Nanobody variants against a bacterial DUF86 domain-containing protein

A glutamate stands out on one helix of this bacterial DUF86 domain-containing protein, a charged side chain beside a run of leucines and isoleucines. It belongs to the site covered by a designed nanobody of 126 residues. The structures and outcomes described here come from a computational model, so they are plausible predictions that no measurement has confirmed.

Target sequence: MKDDKVFLHNILESIIKIETYTNSGKDKFMTSGIIQDAVIRNLEIIGEATKRISQELKEQTPEIPWRQMAGLRDVLIHDYMGIA

Starting nanobody: EVQLVESGGGLVQPGGSLRLSCAASGFLFSFLAMSWVRQAPGKGLEWIGRILPSGITNYNPSLKSLVTISRDNSKNTLYLQMNSLRAEDTATYYCAKESTTFTSGLIFYGLAMDYWGQGTTVTVSS

A model of the two together, with the target as the first chain:
Amino acid sequence: MKDDKVFLHNILESIIKIETYTNSGKDKFMTSGIIQDAVIRNLEIIGEATKRISQELKEQTPEIPWRQMAGLRDVLIHDYMGIA
Amino acid sequence: EVQLVESGGGLVQPGGSLRLSCAASGFLFSFLAMSWVRQAPGKGLEWIGRILPSGITNYNPSLKSLVTISRDNSKNTLYLQMNSLRAEDTATYYCAKESTTFTSGLIFYGLAMDYWGQGTTVTVSS
């Protein structure tokens, strides 16, 4: 749909930001609250934009884990920050 | 349908340079990390490096001075530049799409590769 392009762009921009923020490695991420907050914010943006992607596009792009992307914030908190 | 087609392999003399290409289709190339892997005759797979959507690269430390990975998202193409080639660099070179599994990672990209090209053979010989 025409709105899919906008949401795809938002997702890609947030992915690029997360990659940039975490480029210094896991140890730096685990000790910096500023980096953690920035990553979490962008995971929230990705999750919200993913909900708005059309089902048609999701079916055409099975290589993208759309369902998992909606829950990325919770995975980060559970797997890296030790919160169940 | 995901397709990855490597090209640019061939015979090259020691000390030479070669650029391999990987044409991608059937998936959202711009969103995915891509890797290069090689397999020398009779040996296991050796990871060369990867490139993220942002252009950030990570290399096998043993190869980092010999290779450069780049991508052109507008052409859905991944590149591997190799310099100062030696006989030990003789191998089949594969491009691969990284998995987006999140089991222990901070980002979308997993440590496994789920689609591979057919490979392109590089022979370094005088």

Numbering runs sequentially along each chain, without an antibody scheme. The glutamate is target E19, and the binder meets it mainly with CDR2, the second of its three binding loops. CDR1 lies against the target's nonpolar helix face and the loop containing T61, E63 and I64, while CDR3 reaches target P65, Q68 and L72. Each variant makes one change to the running best, initially the starting nanobody.

If the binder carried L52H, would it bind the target more strongly? Prediction: no, binding weakens. Binder L52, in CDR2, rests against target E19, and with histidine there the model finds no reliable binding pose. A flat, polar ring may fit this space less well than a branched leucine.

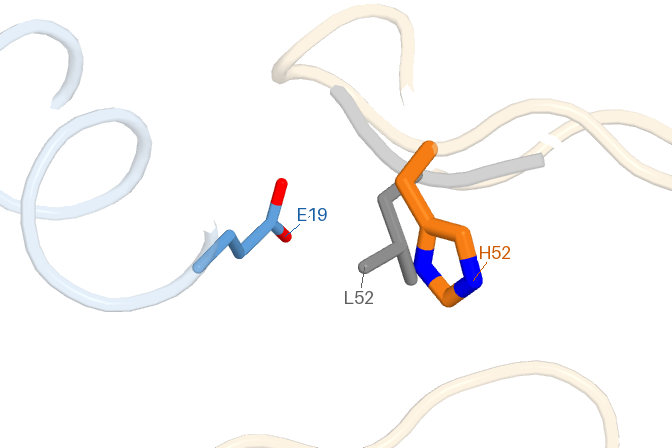
Binder change L52H beside target E19, with the old side chain gray, the new one orange and the target residue blue. Dashes in these pictures mark polar contacts in a single prediction; some don't hold up in repeat predictions, and the text doesn't count them.

What is the verdict on L28D? Prediction: strongly detrimental. In CDR1, L28 lies against target T61 and I64 and makes a backbone hydrogen bond to target E63. The aspartate variant has no dependable pose, plausibly because a charge is costly to bury against nonpolar atoms.

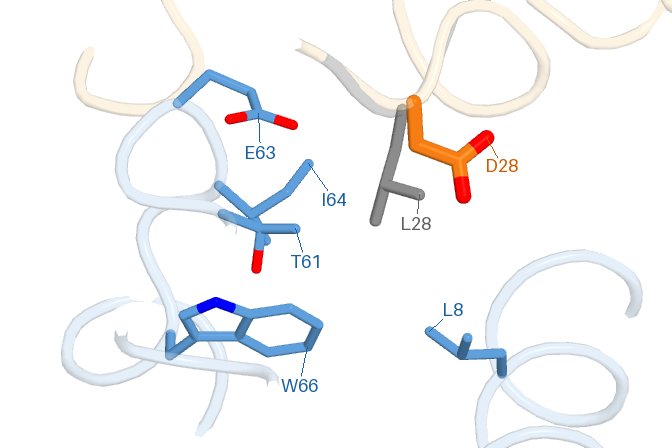
L28D, laid onto the earlier design's pose, with target L8, T61, E63, I64 and W66.

Is T101G a favorable change for binding? Prediction: neutral, neither helpful nor harmful. Binder T101, in CDR3, only grazes target Q68, and glycine makes no lasting contact. There seems to be little to lose here, and the running best keeps its threonine.

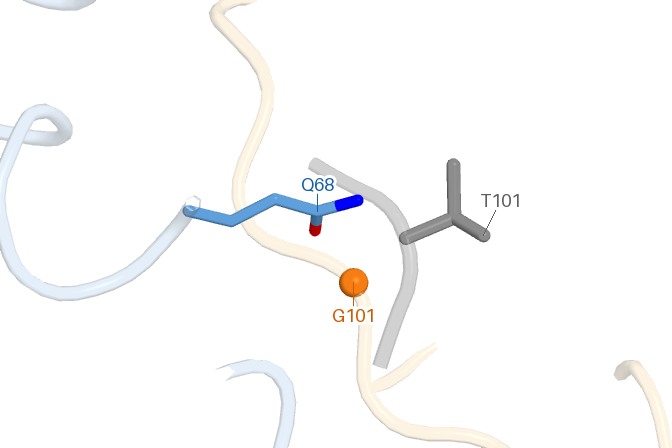
T101G near target Q68.

How should S54N rank against the running best? Prediction: far below it. Binder S54, in CDR2, sits against target I16 and E19 and hydrogen bonds to E19 through both backbone and side chain. Asparagine can also donate hydrogen bonds, yet the variant cannot be placed with confidence. The geometry probably depends on serine's short reach.

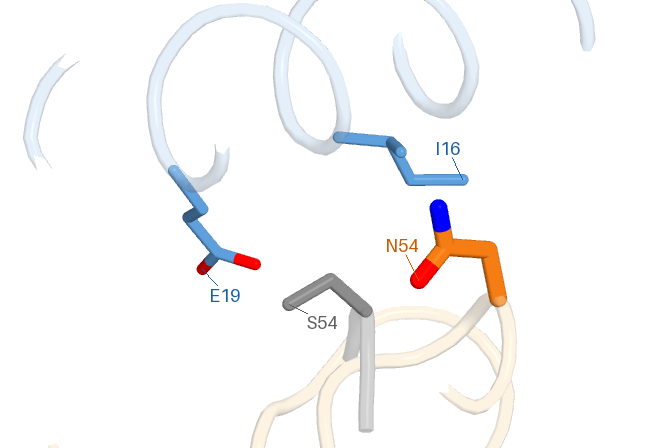
S54N with target I16 and E19.

Should we worry about S54H, or welcome it? Prediction: worry, as binding is expected to worsen sharply. Histidine replaces the small hydroxyl group at target E19 with a ring, and no convincing pose remains. Crowding against the helix is a likely cause.

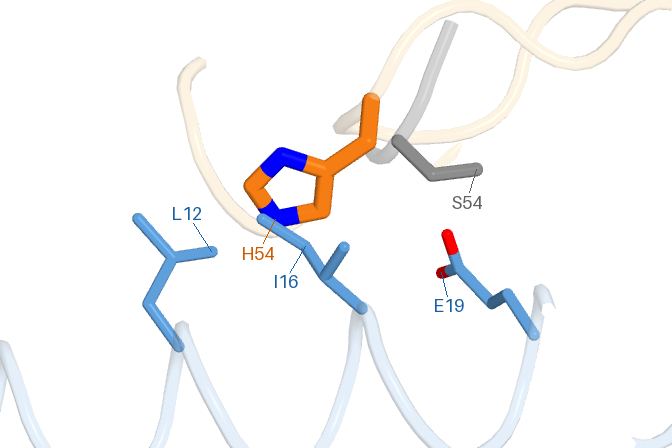
S54H, laid onto the earlier design's pose, with target L12, I16 and E19.

Would L32N strengthen binding? Prediction: no, it would weaken it. Binder L32, in CDR1, leans on target E63, whereas the asparagine variant has no settled pose. A polar partner might seem natural for glutamate, but that side chain also has a nonpolar stem, which leucine may cover better.

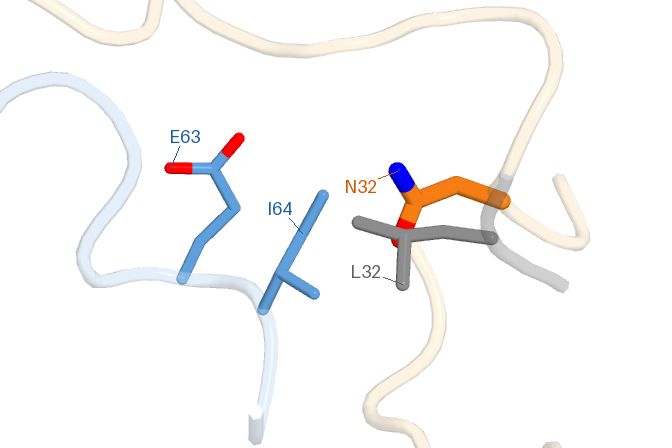
L32N beside target E63 and I64.

And the verdict on N58A? Prediction: neutral. Neither asparagine nor alanine holds a steady contact with the target from this CDR2 position, which probably explains the indifference. The starting design remains the running best.

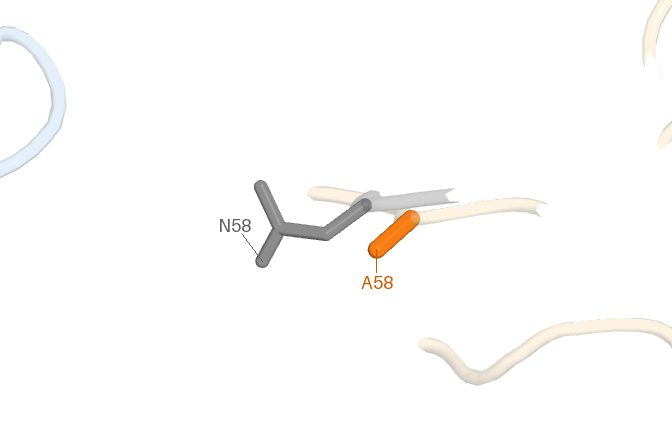
N58A, with no target residue close enough to be drawn.

Does T100Y count as a favorable change? Prediction: yes, and it becomes the running best. Threonine at this CDR3 position touches target P65, while tyrosine lies against both I64 and P65. Aromatic rings often pair well with proline, and the broader side chain probably covers this target loop more fully.

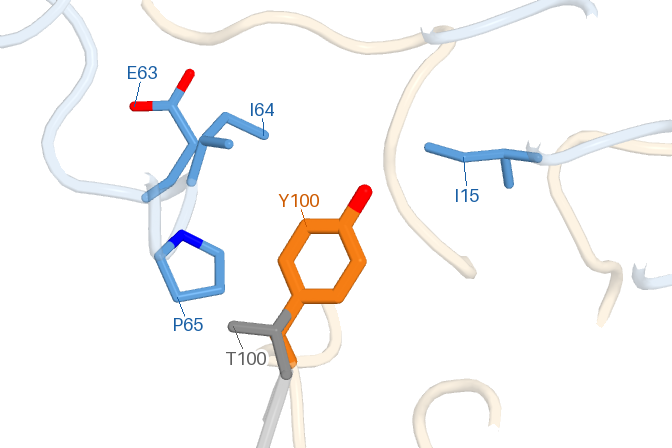
T100Y with target I15, E63, I64 and P65.

Where does L28R rank against the running best, which now carries Y100? Prediction: far below it. The leucine that meets target T61 and I64 gives way to a long, positive side chain, and the pose becomes uncertain despite the acidic target E63 nearby. With both charges faring badly, this position appears to need nonpolar packing.

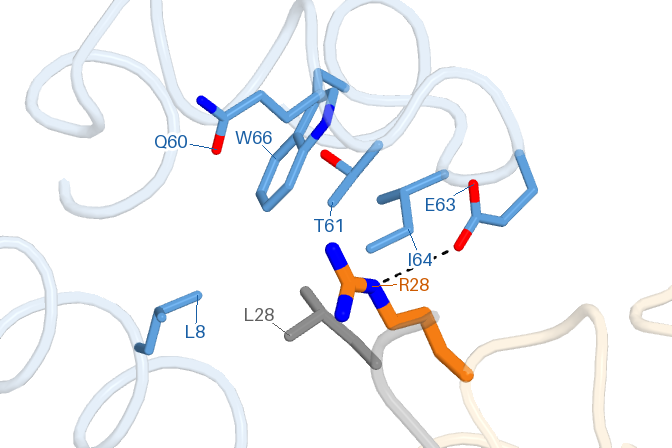
L28R with target L8, Q60, T61, E63, I64 and W66.

Is I56N cause for concern or for optimism? Prediction: concern, since binding is expected to worsen. In CDR2, I56 rests on target E19 and N23, but asparagine only brushes N23. Binder S54 also loses its packing against target E19, although binder L106 gains a contact with target Y80. The looser CDR2 fit seems to outweigh that gain, and I56 stays.

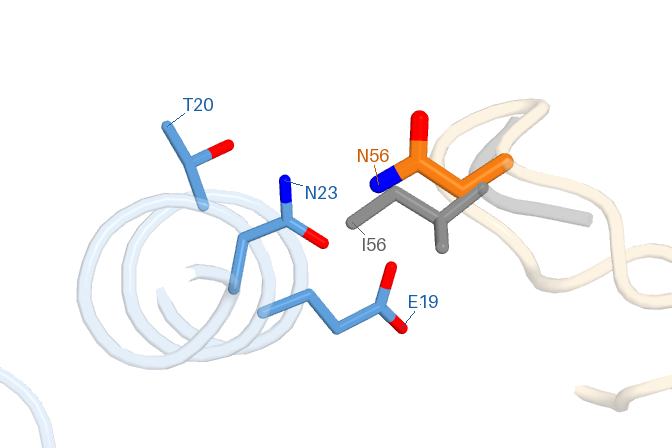
I56N beside target E19, T20 and N23.

If the binder carried Y100V, would it hold the target more tightly? Prediction: no, much less tightly. Valine keeps the contact with target P65 but gives up the one with I64. Being nonpolar is apparently not enough here, and the reach of the ring may be what matters.

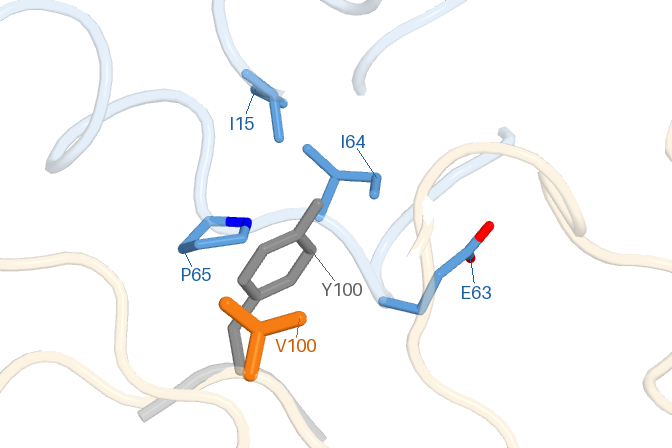
Y100V with target I15, E63, I64 and P65.

What is the verdict on T103E? Prediction: beneficial, and it joins Y100 in the running best. Threonine at this CDR3 position has no consistent partner, whereas glutamate forms a salt bridge with target K26. Binder L106 also settles against target F29. The charge pair may help hold this stretch of CDR3 against the target.

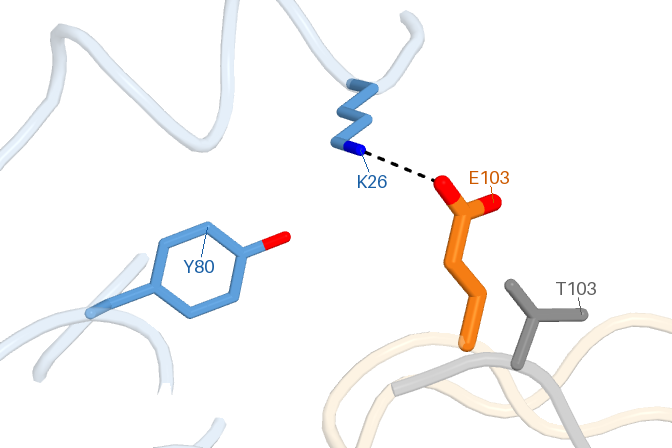
T103E with target K26 and Y80.

Is L32F favorable for binding? Prediction: yes, and it is carried forward with Y100 and E103. Phenylalanine keeps leucine's contact with target E63 and extends to I64. Meanwhile binder L28 picks up target L8, and binder Y100 lets go of target I64. The larger nonpolar side chain probably fills the space beside the target loop better.

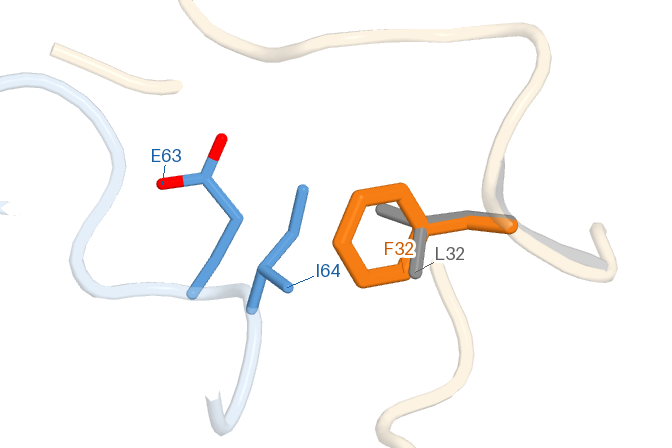
L32F beside target E63 and I64.

How does S54R rank against this running best? Prediction: far below it. Arginine could in principle form a salt bridge with target E19, but serine's close hydrogen bonding is traded for an unreliable pose. As with asparagine and histidine, the likely problem is lack of room.

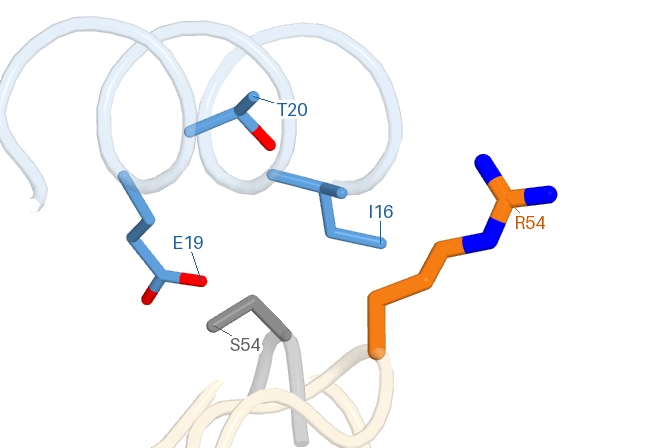
S54R with target I16, E19 and T20.

Should F31Y make us uneasy or hopeful? Prediction: uneasy, as modelled binding worsens. In CDR1, F31 nestles among target L8, I11, L12, I15 and I64. Tyrosine adds a hydrogen bond to the backbone of target L8 but keeps its packing only with L8 and L12. Accommodating the hydroxyl seems to cost more nonpolar contact than the bond repays.

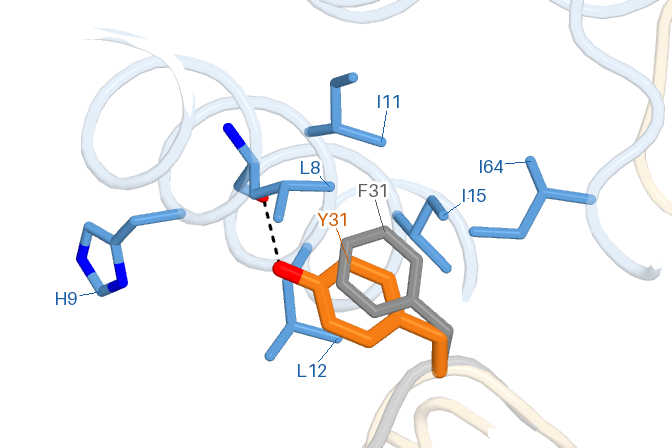
F31Y with target L8, H9, I11, L12, I15 and I64.

Would binding get stronger with Y100S? Prediction: no, it would get much weaker. Serine touches target P65, as tyrosine does, but contacts disappear elsewhere: binder F31 leaves target I64, binder F102 leaves target Q68, and binder E103 loses its salt bridge to target K26. This suggests that the tyrosine ring supports the surrounding interface as well.

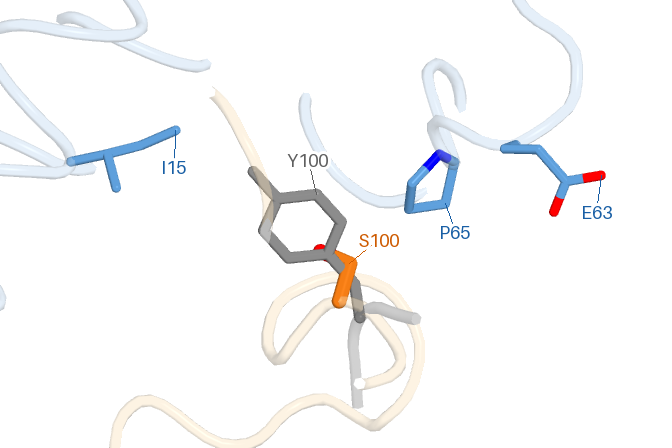
Y100S with target I15, E63 and P65.

What verdict does L52F receive? Prediction: strongly detrimental. Phenylalanine is nonpolar, like the leucine that rests on target E19, yet the variant has no trustworthy pose. That points to size or shape as the difficulty.

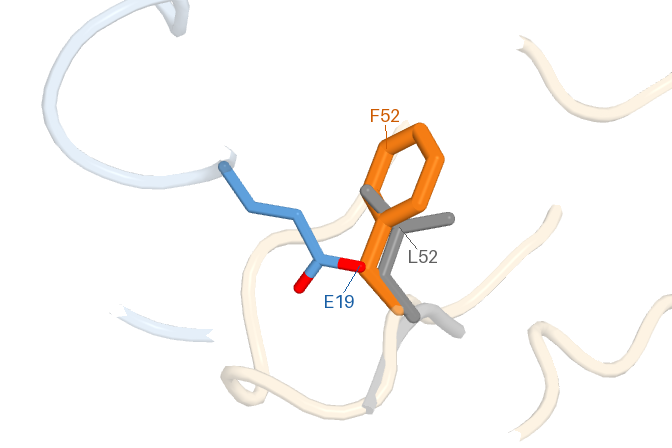
L52F beside target E19.

Is L52Y a favorable change? Prediction: no, it is highly unfavorable, and L52 stays. Tyrosine offers a hydroxyl that might bond to target E19, but in place of leucine's packing the model again finds no clear arrangement. Histidine, phenylalanine and tyrosine all fall short, suggesting that this spot is poorly shaped for a ring.

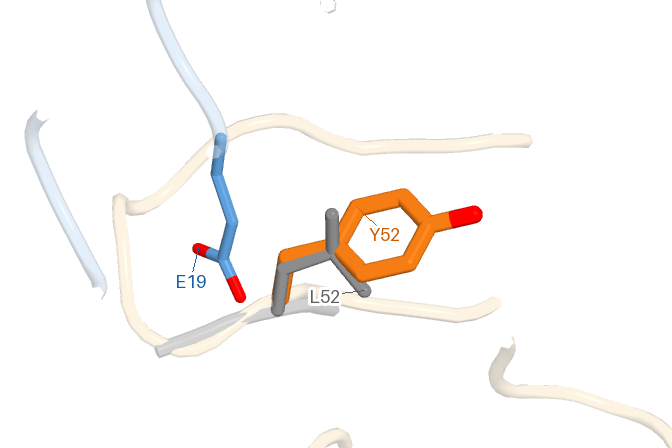
L52Y beside target E19.

The best design overall carries L32F, T100Y and T103E. Its predicted binding ranks far above that of the start, and its interface is modelled with confidence.

Final nanobody: EVQLVESGGGLVQPGGSLRLSCAASGFLFSFFAMSWVRQAPGKGLEWIGRILPSGITNYNPSLKSLVTISRDNSKNTLYLQMNSLRAEDTATYYCAKESYTFESGLIFYGLAMDYWGQGTTVTVSS

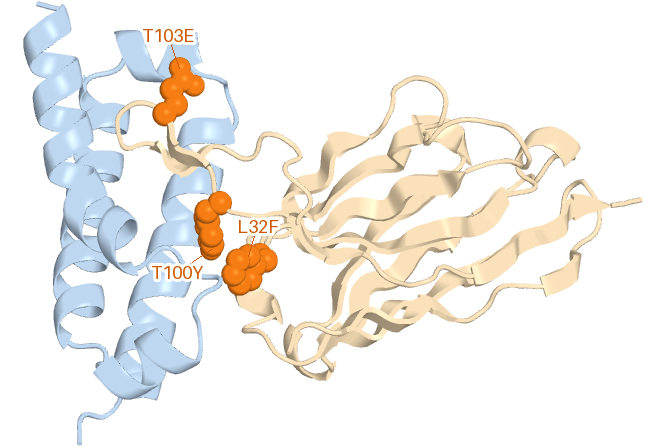
The whole final complex, with the target pale blue, the binder pale orange and the side chains that differ from the start as orange spheres.

So what does this target want from a binder? Around target E19, the predictions favor a compact CDR2, with a small hydrogen-bonding serine at binder position 54 flanked by the aliphatic L52 and I56. Binder P53 and, from CDR3, Y109 also meet this glutamate, though neither is varied here.

On the nonpolar face running from target L8 to I15, and on the adjoining loop around I64, the predictions favor a hydrophobic CDR1, with leucine at binder position 28 and phenylalanine at 31 and 32. In CDR3 they favor a broad tyrosine at 100 over target P65 and a glutamate at 103 opposite target K26. The final model also places binder F102 against target P65, Q68, M69 and L72, binder S104 in a hydrogen bond with target D79, and binder L106 against target F29 and L76, but no variant tests those side chains directly.

The changes to avoid, by these predictions, are a charge at binder position 28, an added hydroxyl at 31, a polar asparagine at 32 or 56, a ring at 52, a bulkier residue at 54 and a small one at 100. Trimming binder positions 58 and 101, which make little or no contact, leaves predicted binding about where it was.